A mostly nonpolar surface poses a problem of fit: it offers plenty of hydrocarbon to bury, but few charges or hydrogen bonds to hold a partner in register. The target here is an outer membrane protein beta-barrel domain-containing protein from Bacteroidota, and the site combines aromatic and aliphatic side chains on its strands with a greasy N-terminal helix.

Target sequence: MKKVLVALTMILGVSFANAQAYSGKDDAKFQIGANFQDNGTGIGVTYDYGMGENFSIGATAGYVLGVDDAIDADFGDRFDLKARFNANLGSVMQLPDNIDVYPGLNLGLKNFGGHLGTRYFFSDGFGLFAEASVPFAKYKTDNLSEAEDLNNQFVFSFGATFNL

Starting design, a 90-residue minibinder: NKEEEKEKKLEKLIKIYLKLAGIEFALKKGMVGLIKEAIAVGIDDSLSDEEKNEKLQEIFEKLIELPKIFMKVREEKKKVPKEMLKVLAQ

Predicted complex (target, then binder):
Amino acid sequence: MKKVLVALTMILGVSFANAQAYSGKDDAKFQIGANFQDNGTGIGVTYDYGMGENFSIGATAGYVLGVDDAIDADFGDRFDLKARFNANLGSVMQLPDNIDVYPGLNLGLKNFGGHLGTRYFFSDGFGLFAEASVPFAKYKTDNLSEAEDLNNQFVFSFGATFNL
Amino acid sequence: NKEEEKEKKLEKLIKIYLKLAGIEFALKKGMVGLIKEAIAVGIDDSLSDEEKNEKLQEIFEKLIELPKIFMKVREEKKKVPKEMLKVLAQ
């Protein structure tokens, strides 16, 4: 009886924890979505991890699938990888628990840039995200082809987000 | 007797909950592992472009499907505390 009661209390206590859009330290997010940009469309995946009450770090990997026929893009032109830092401002802006807004900075294989994102959760583990990303500084600037510049553009991203 | 039967029901529900929690955790680890593998493939200079495309296609297909399974397991796990409360209220 005592062991059953302890187990029940722990299970029931955990079950009342809300799935916040950002829950602070140890918050873990997975995202998968579409990337829309000039000269192509693609797919992206992101993992963000909460390091504190209002900031998180993460990585995003992307691949441009739909490229205009006039562009001769190889794998290296299509693939993108970025580390990122986010300010999770939902609580600061007093948004509902199921909404977060996160401006951030990113450092990738091809540029340093910024992004602004939002997450909306319908349920405690599943939601939607939308992000806009802009490059601030390219690492290579001289006479880039359209293929070489493919991942140095404004990107709008939309898709599913999951609490892990 | 009645109280002993109730305890057996609760023990069964606890075991089901823990099993589902274990599966949920394994799926979470699987998704994180696939993300790490995708990064590793993308930066691996020893792979041809064709090998990278094939490996990334496989990884992305799994990353589309695993979240669906993960959410189903999480939803089943969420039903268990509700059943526990029903047994406690008998």
């Amino acid at each position: 009886m005592k062991k059953v009661l302890v187990a029940l209390t722990m299970i029931l206590g955990v079950s009342f924890a809300n799935a916040q859009a950002y829950s602070g330290k140890d918050d873990a997010k997975f995202q998968i979505g579409a990337n829309f940009q000039d000269n192509g469309t693609g797919i992206g995946v992101t993992y963000d991890y909460g390091m504190g009450e209002n900031f998180s770090i993460g990585a995003t990997a992307g691949y441009v699938l739909g490229v205009d026929d006039a562009i001769d893009a190889d794998f290296g032109d299509r693939f993108d990888l970025k580390a990122r830092f986010n300010a999770n401002l939902g609580s600061v802006m007093q948004l509902p628990d199921n909404i977060d807004v996160y401006p951030g900075l990113n450092l990738g294989l091809k540029n340093f840039g910024g992004h602004l994102g939002t997450r909306y959760f319908f349920s405690d583990g599943f939601g939607l995200f939308a992000e806009a990303s802009v490059p601030f500084a390219k690492y290579k600037t001289d006479n880039l082809s359209e293929a070489e510049d493919l991942n140095n553009q404004f990107v709008f991203s939309f898709g599913a987000t999951f609490n892990l | 007797n009645k109280e002993e039967e109730k305890e057996k029901k609760l023990e069964k529900l606890i075991k089901i909950y823990l099993k589902l929690a274990g599966i949920e955790f394994a799926l979470k680890k699987g998704m994180v592992g696939l993300i790490k593998e995708a990064i590793a493939v993308g930066i691996d200079d020893s792979l041809s472009d064709e090998e990278k495309n094939e490996k990334l296609q496989e990884i992305f297909e799994k990353l589309i499907e695993l979240p669906k399974i993960f959410m189903k397991v999480r939803e089943e796990k969420k039903k268990v505390p509700k059943e526990m409360l029903k047994v406690l209220a008998q």

All structures and binding outcomes here are computed predictions, not measurements. Each step makes one or more swaps in the binder and is compared with the working design, the best so far.

In the first step, I64F+P67L+P81L, predicted binding deteriorates. Beforehand, binder P67 rests on target F30 and F162, P81 meets target S15, and I64 grazes target I32. All the replacements are larger, so crowding is possible, but the variant has no reliable pose in which to check.

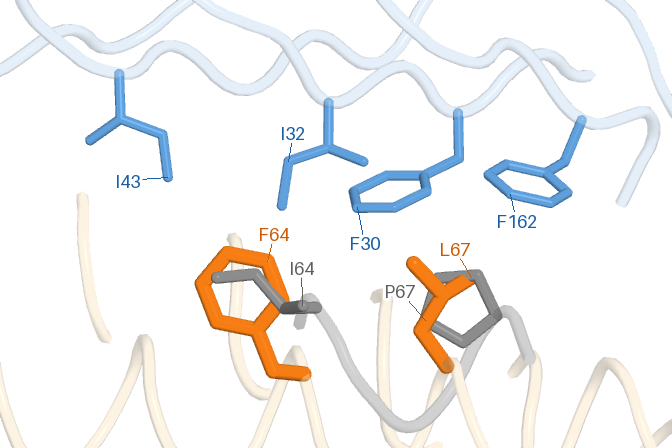
Binder swaps P67L and I64F with target F30, I32, I43 and F162; old side chains are gray, new ones orange and target residues blue. Each close-up shows one of several predicted models, with close polar atoms joined by dashes; the text counts only contacts that most of the models share.

E7A+M84Q+L85I is predicted to be a weaker binder than the working design. The original residues all face the target's N-terminal segment: E7 on M1, M84 on L8 and I11, and L85 on L12. Glutamine would bring a polar amide among hydrocarbons, a plausible cost, although the new contacts are uncertain.

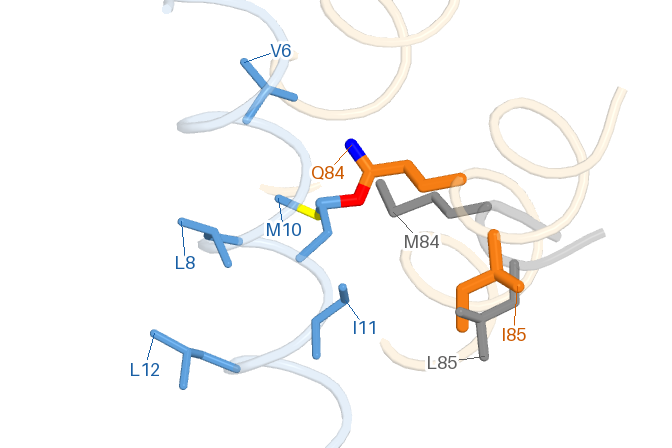
M84Q and L85I beside target L8, I11 and L12.

Introducing M71I+P81R lowers the expected affinity. Binder M71 lies against target G125, F126 and F162, and P81 against target S15. The swaps trade a flexible chain for a branched one and a compact ring for a long cation. With no dependable placement of the variant, the cause stays open.

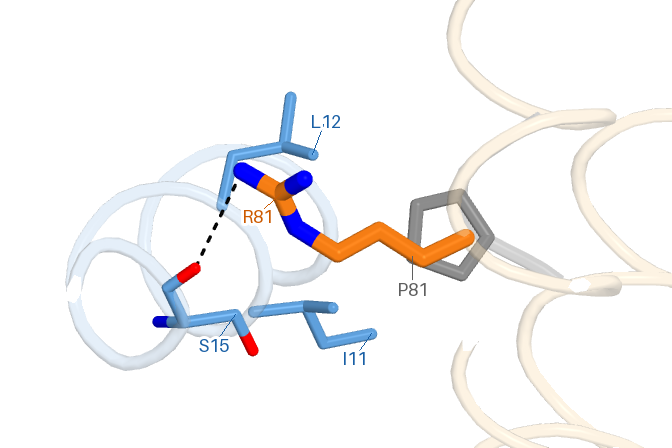
P81R near target I11, L12 and S15.

I43A+F70S seems to disfavor complex formation in the model. Binder F70 covers target L164, while I43 only brushes target F79 and L81. Both swaps remove nonpolar bulk, which may leave too little to bury, and the variant cannot be positioned with confidence.

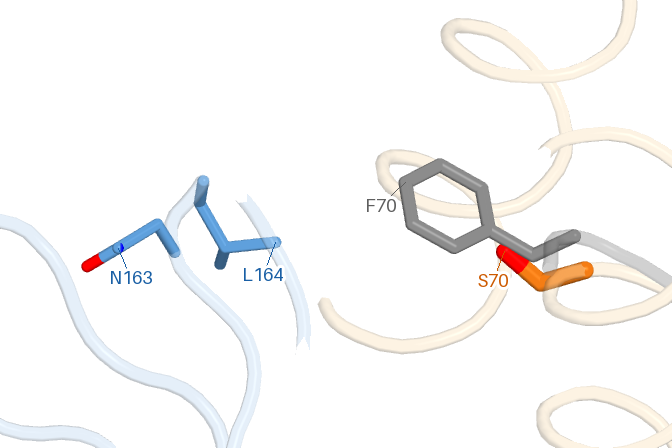
F70S alongside target N163 and L164.

With Y17I+M71N, predicted engagement fades. Binder Y17 leans on target I11, and M71 on the patch around target F126 and F162. A short, polar asparagine is probably a poor partner for those rings, but the pose is unresolved and losing the tyrosine could matter too. The starting sequence remains the working design.

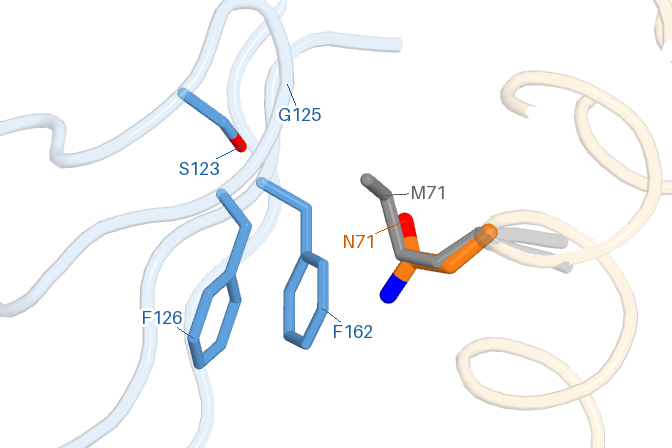
M71N, laid onto the earlier design's pose, with target G125, F126 and F162.

For E7K+N53H+L63I, predicted binding improves greatly. Binder K7 touches target M1 as the glutamate did, and H53 preserves the hydrogen bond to target Y63. The clearest change is at position 63 of the binder's second helix: leucine meets target F30, whereas isoleucine also reaches I32 and V45, suggesting a closer fit to the strands.

Elsewhere, binder I35, L56 and P81 pick up target Y47, Y63 and F16 respectively, while L88 leaves target L8. This step alone cannot divide the credit. All three swaps enter the working design.

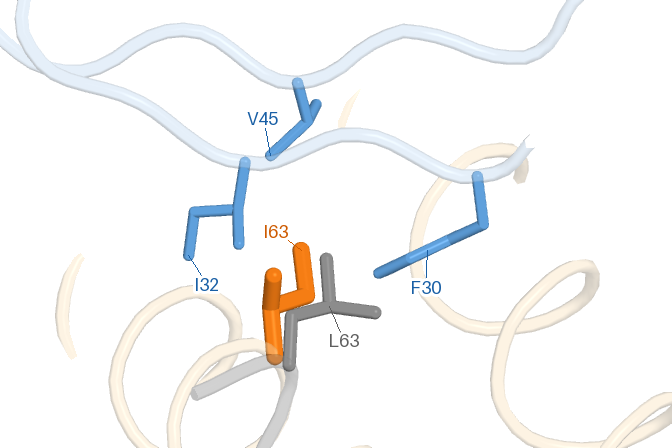
L63I against target F30, I32 and V45.

D49Y+I63S is predicted to bind more weakly than this new working design. Tyrosine removes the like-charge pairing of binder D49 with target D74 and lies against D74 and F75, but gives up a hydrogen bond to the F75 backbone. Binder S63 keeps target F30 and I32 and loses V45. Either loss might outweigh the electrostatic relief.

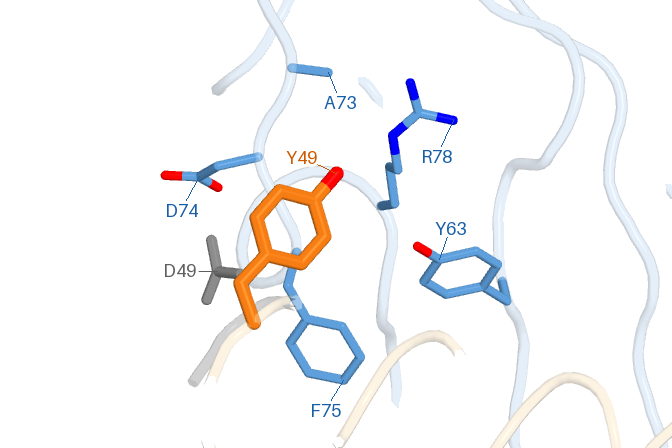
D49Y beside target Y63, D74 and F75.

Introducing I35L raises the computed affinity, and the swap is carried forward. On the binder's first helix, isoleucine contacts target F30, V45 and Y47, while leucine retains just V45 and Y47. The contacts therefore do not explain the gain. Leucine's greater preference for helices may contribute.

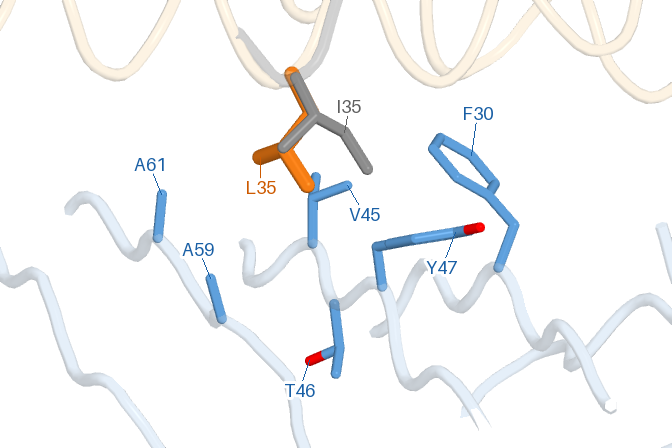
I35L with target F30, V45 and Y47.

K28L+P81I appears to strongly disfavor the modelled complex. Binder K28 sits against target L164, the end of the chain, and P81 against target S15. No trustworthy pose emerges to show what goes amiss, but evidently extra hydrophobicity is not enough, even at an oily site.

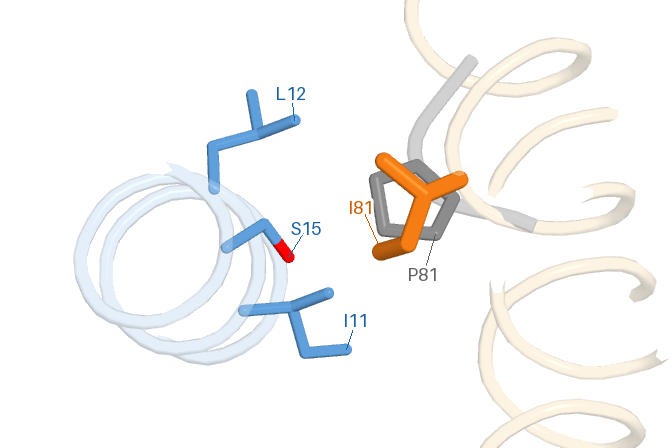
P81I, superimposed on the earlier design's pose, near target I11, L12 and S15.

With K28M+L35F+K52I, expected engagement falls sharply. In the working design, K28 touches target L164, L35 touches target V45 and Y47, and K52 touches target F75. Lysine can pack with its hydrocarbon stem while keeping its charge in water, which may suit these positions. The variant's own arrangement is too uncertain to single out a swap.

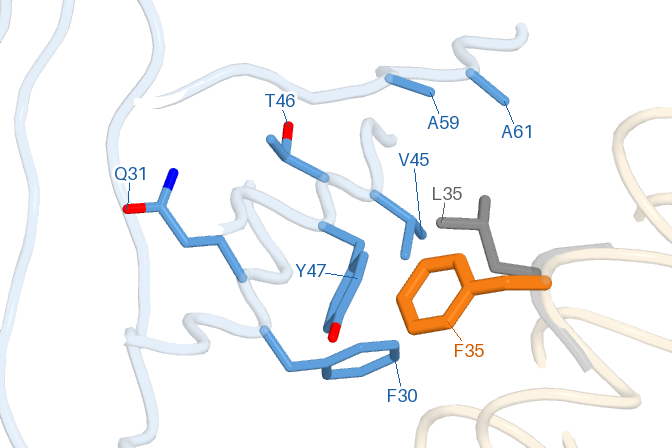
L35F among target F30, V45, Y47 and A59.

For L35F+F60E, modelled binding deteriorates. Binder F35 keeps target V45 and Y47 and adds T46 and A59. However, where F60 spans target I43, V45 and Y63, glutamate holds only I43, and binder L56 also loses target Y63. Placing a carboxylate on this nonpolar patch probably costs more than any benefit from the new ring.

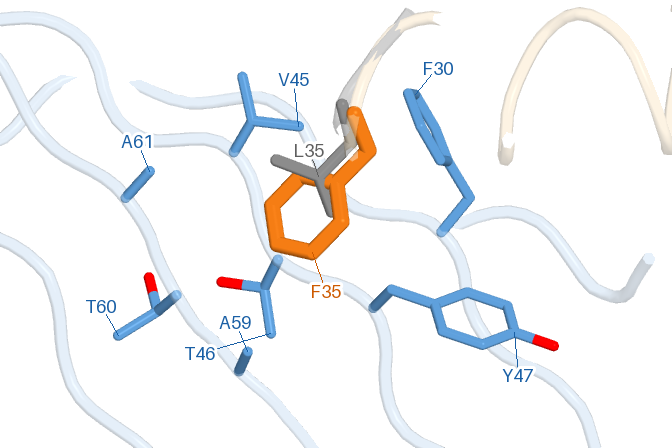
L35F facing target V45, T46, Y47 and A59.

L18Y is predicted to bind about as well as the working design. Binder L18 has no steady target contact, and tyrosine reaches target I11. That residue is already covered by binder I14, Y17 and M84, so another neighbor may add little. The leucine stays.

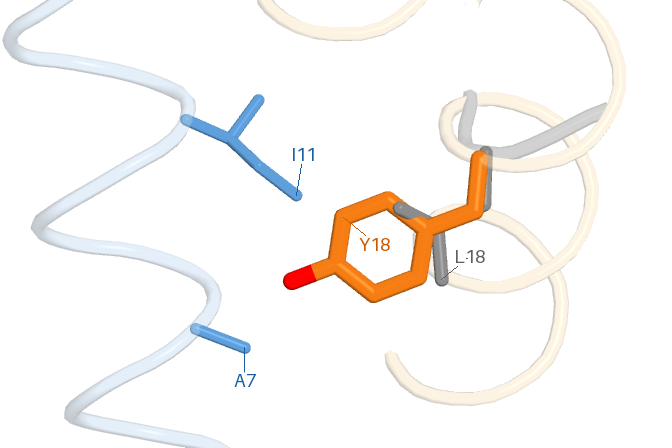
L18Y next to target A7 and I11.

Introducing I39D+G42A+F60L greatly decreases the predicted affinity. Binder I39 rests on target L81, G42 skims target F75 and F79, and F60 bridges target I43, V45 and Y63. Burying an aspartate and removing a broad ring are both plausible penalties, although no credible pose is available to test them.

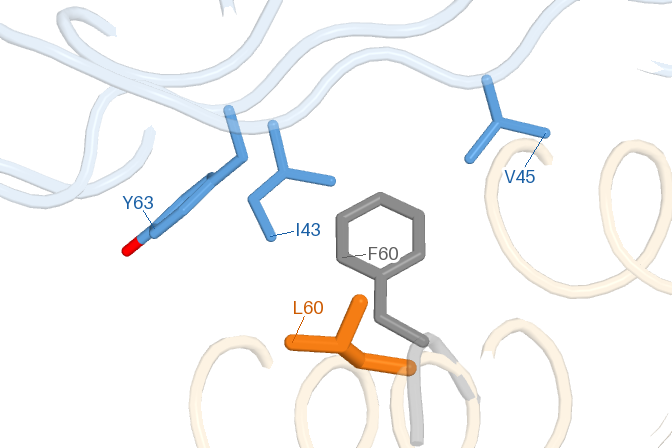
F60L with target I43, V45 and Y63.

I63L, a return to the starting residue, seems to disfavor the predicted complex. Leucine keeps target F30 and V45 but loses I32. Because this swap stands alone, it supports a contribution from I63 to the earlier three-swap gain. The two side chains are isomers, so the preference likely reflects shape. Notice that binder position 35 prefers the opposite isomer.

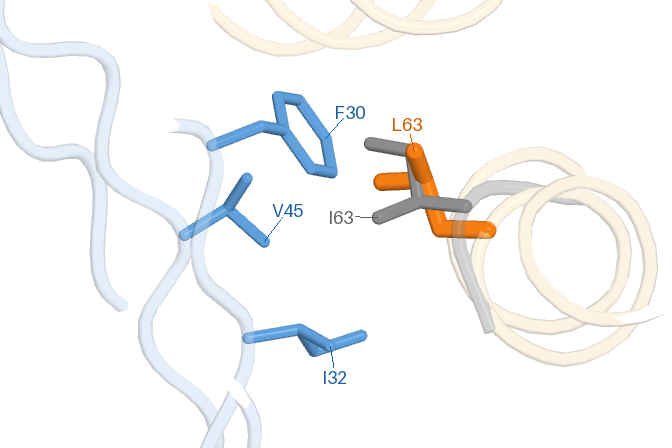
I63L beside target F30, I32 and V45.

With M31N+V32L+P67D, computed engagement drops steeply. Binder M31 contacts target F30 and L164, V32 contacts target Y47, and P67 contacts target F162. An amide and a carboxylate would have to shed water against nonpolar partners. That is a likely burden, though the variant's binding geometry is undetermined.

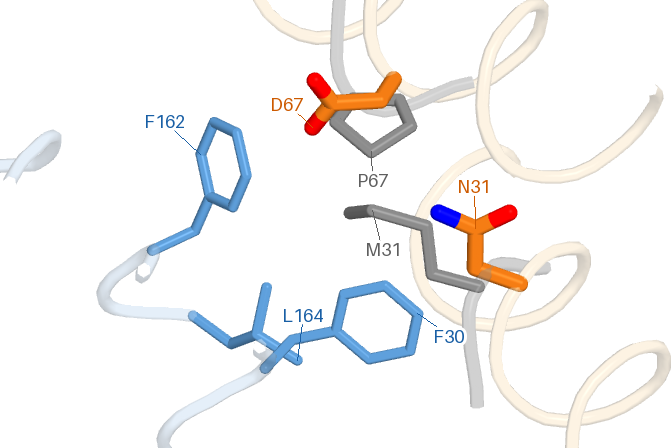
P67D and M31N, overlaid on the earlier design's pose, with target F30, F162 and L164.

For A38I+P67G, predicted binding improves. Binder A38 scarcely reaches target F79, whereas isoleucine settles on target V45. Glycine keeps only a trace of the proline's contact with target F162, but binder F70 now meets that ring. Binder Q57 also gains target L65, and R74 replaces K78 in a salt bridge to target D124.

Isoleucine may fill a gap, and removing proline may let the second helix adjust. Neither swap is tested alone, and both join the working design.

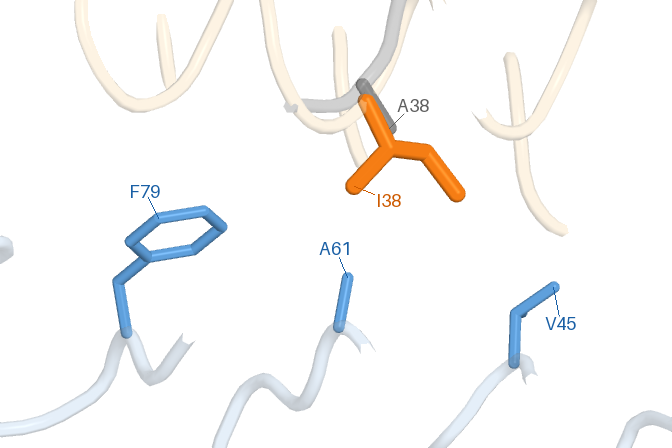
A38I near target V45, A61 and F79.

M71I+P81R, tried again in this background, is predicted to be about as good a binder as the working design. Binder I71 retains target F126 and F162. R81 exchanges target F16 for L12 and adds a hydrogen bond to S15. Binder L88 gains target L8, but E11, R74 and M84 lose target V4, G125 and L12 respectively, so gains and losses may cancel. The pair is not kept, though its earlier, poorer showing suggests that its effect depends on the surrounding sequence.

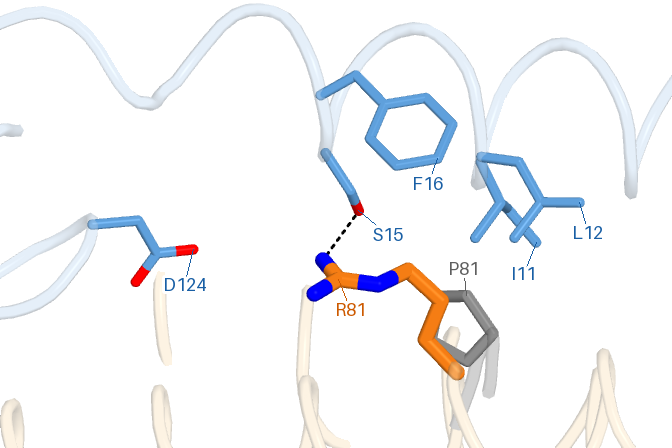
P81R with target L12, S15 and F16.

The best design overall carries E7K+I35L+A38I+N53H+L63I+P67G. It is predicted to bind far better than the start, with a confidently modelled interface.

Final sequence: NKEEEKKKKLEKLIKIYLKLAGIEFALKKGMVGLLKEIIAVGIDDSLSDEEKHEKLQEIFEKIIELGKIFMKVREEKKKVPKEMLKVLAQ

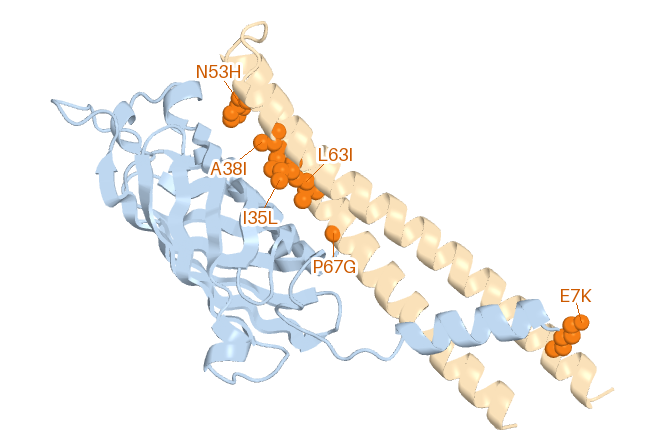
The whole final complex, with the target pale blue, the binder pale orange and side chains that differ from the start as orange spheres.

The predictions favor a closely fitted nonpolar face over target F30, I32, I43, V45 and Y47. The firmest evidence, from single swaps, is for leucine at binder position 35 and isoleucine at 63. Combined swaps support an aromatic ring at 60 and isoleucine at 38 together with glycine at 67. Around this center, hydrophobic binder residues cover the remaining patches: I39 on target L81, F70 and M71 around target F162, and I14, Y17, M84 and L85 along the target's N-terminal helix.

At the edges, the favored design pairs binder H53 with target Y63 and R74 with target D124, and keeps its lysines at 28 and 52. The predictions argue against small polar or charged side chains at nonpolar contacts such as binder positions 31, 39, 60, 63, 70 and 71, although each was tried only alongside other swaps. They also give no consistent reward for simply adding bulk or contacts: the side chain has to match the shape of the patch beneath it.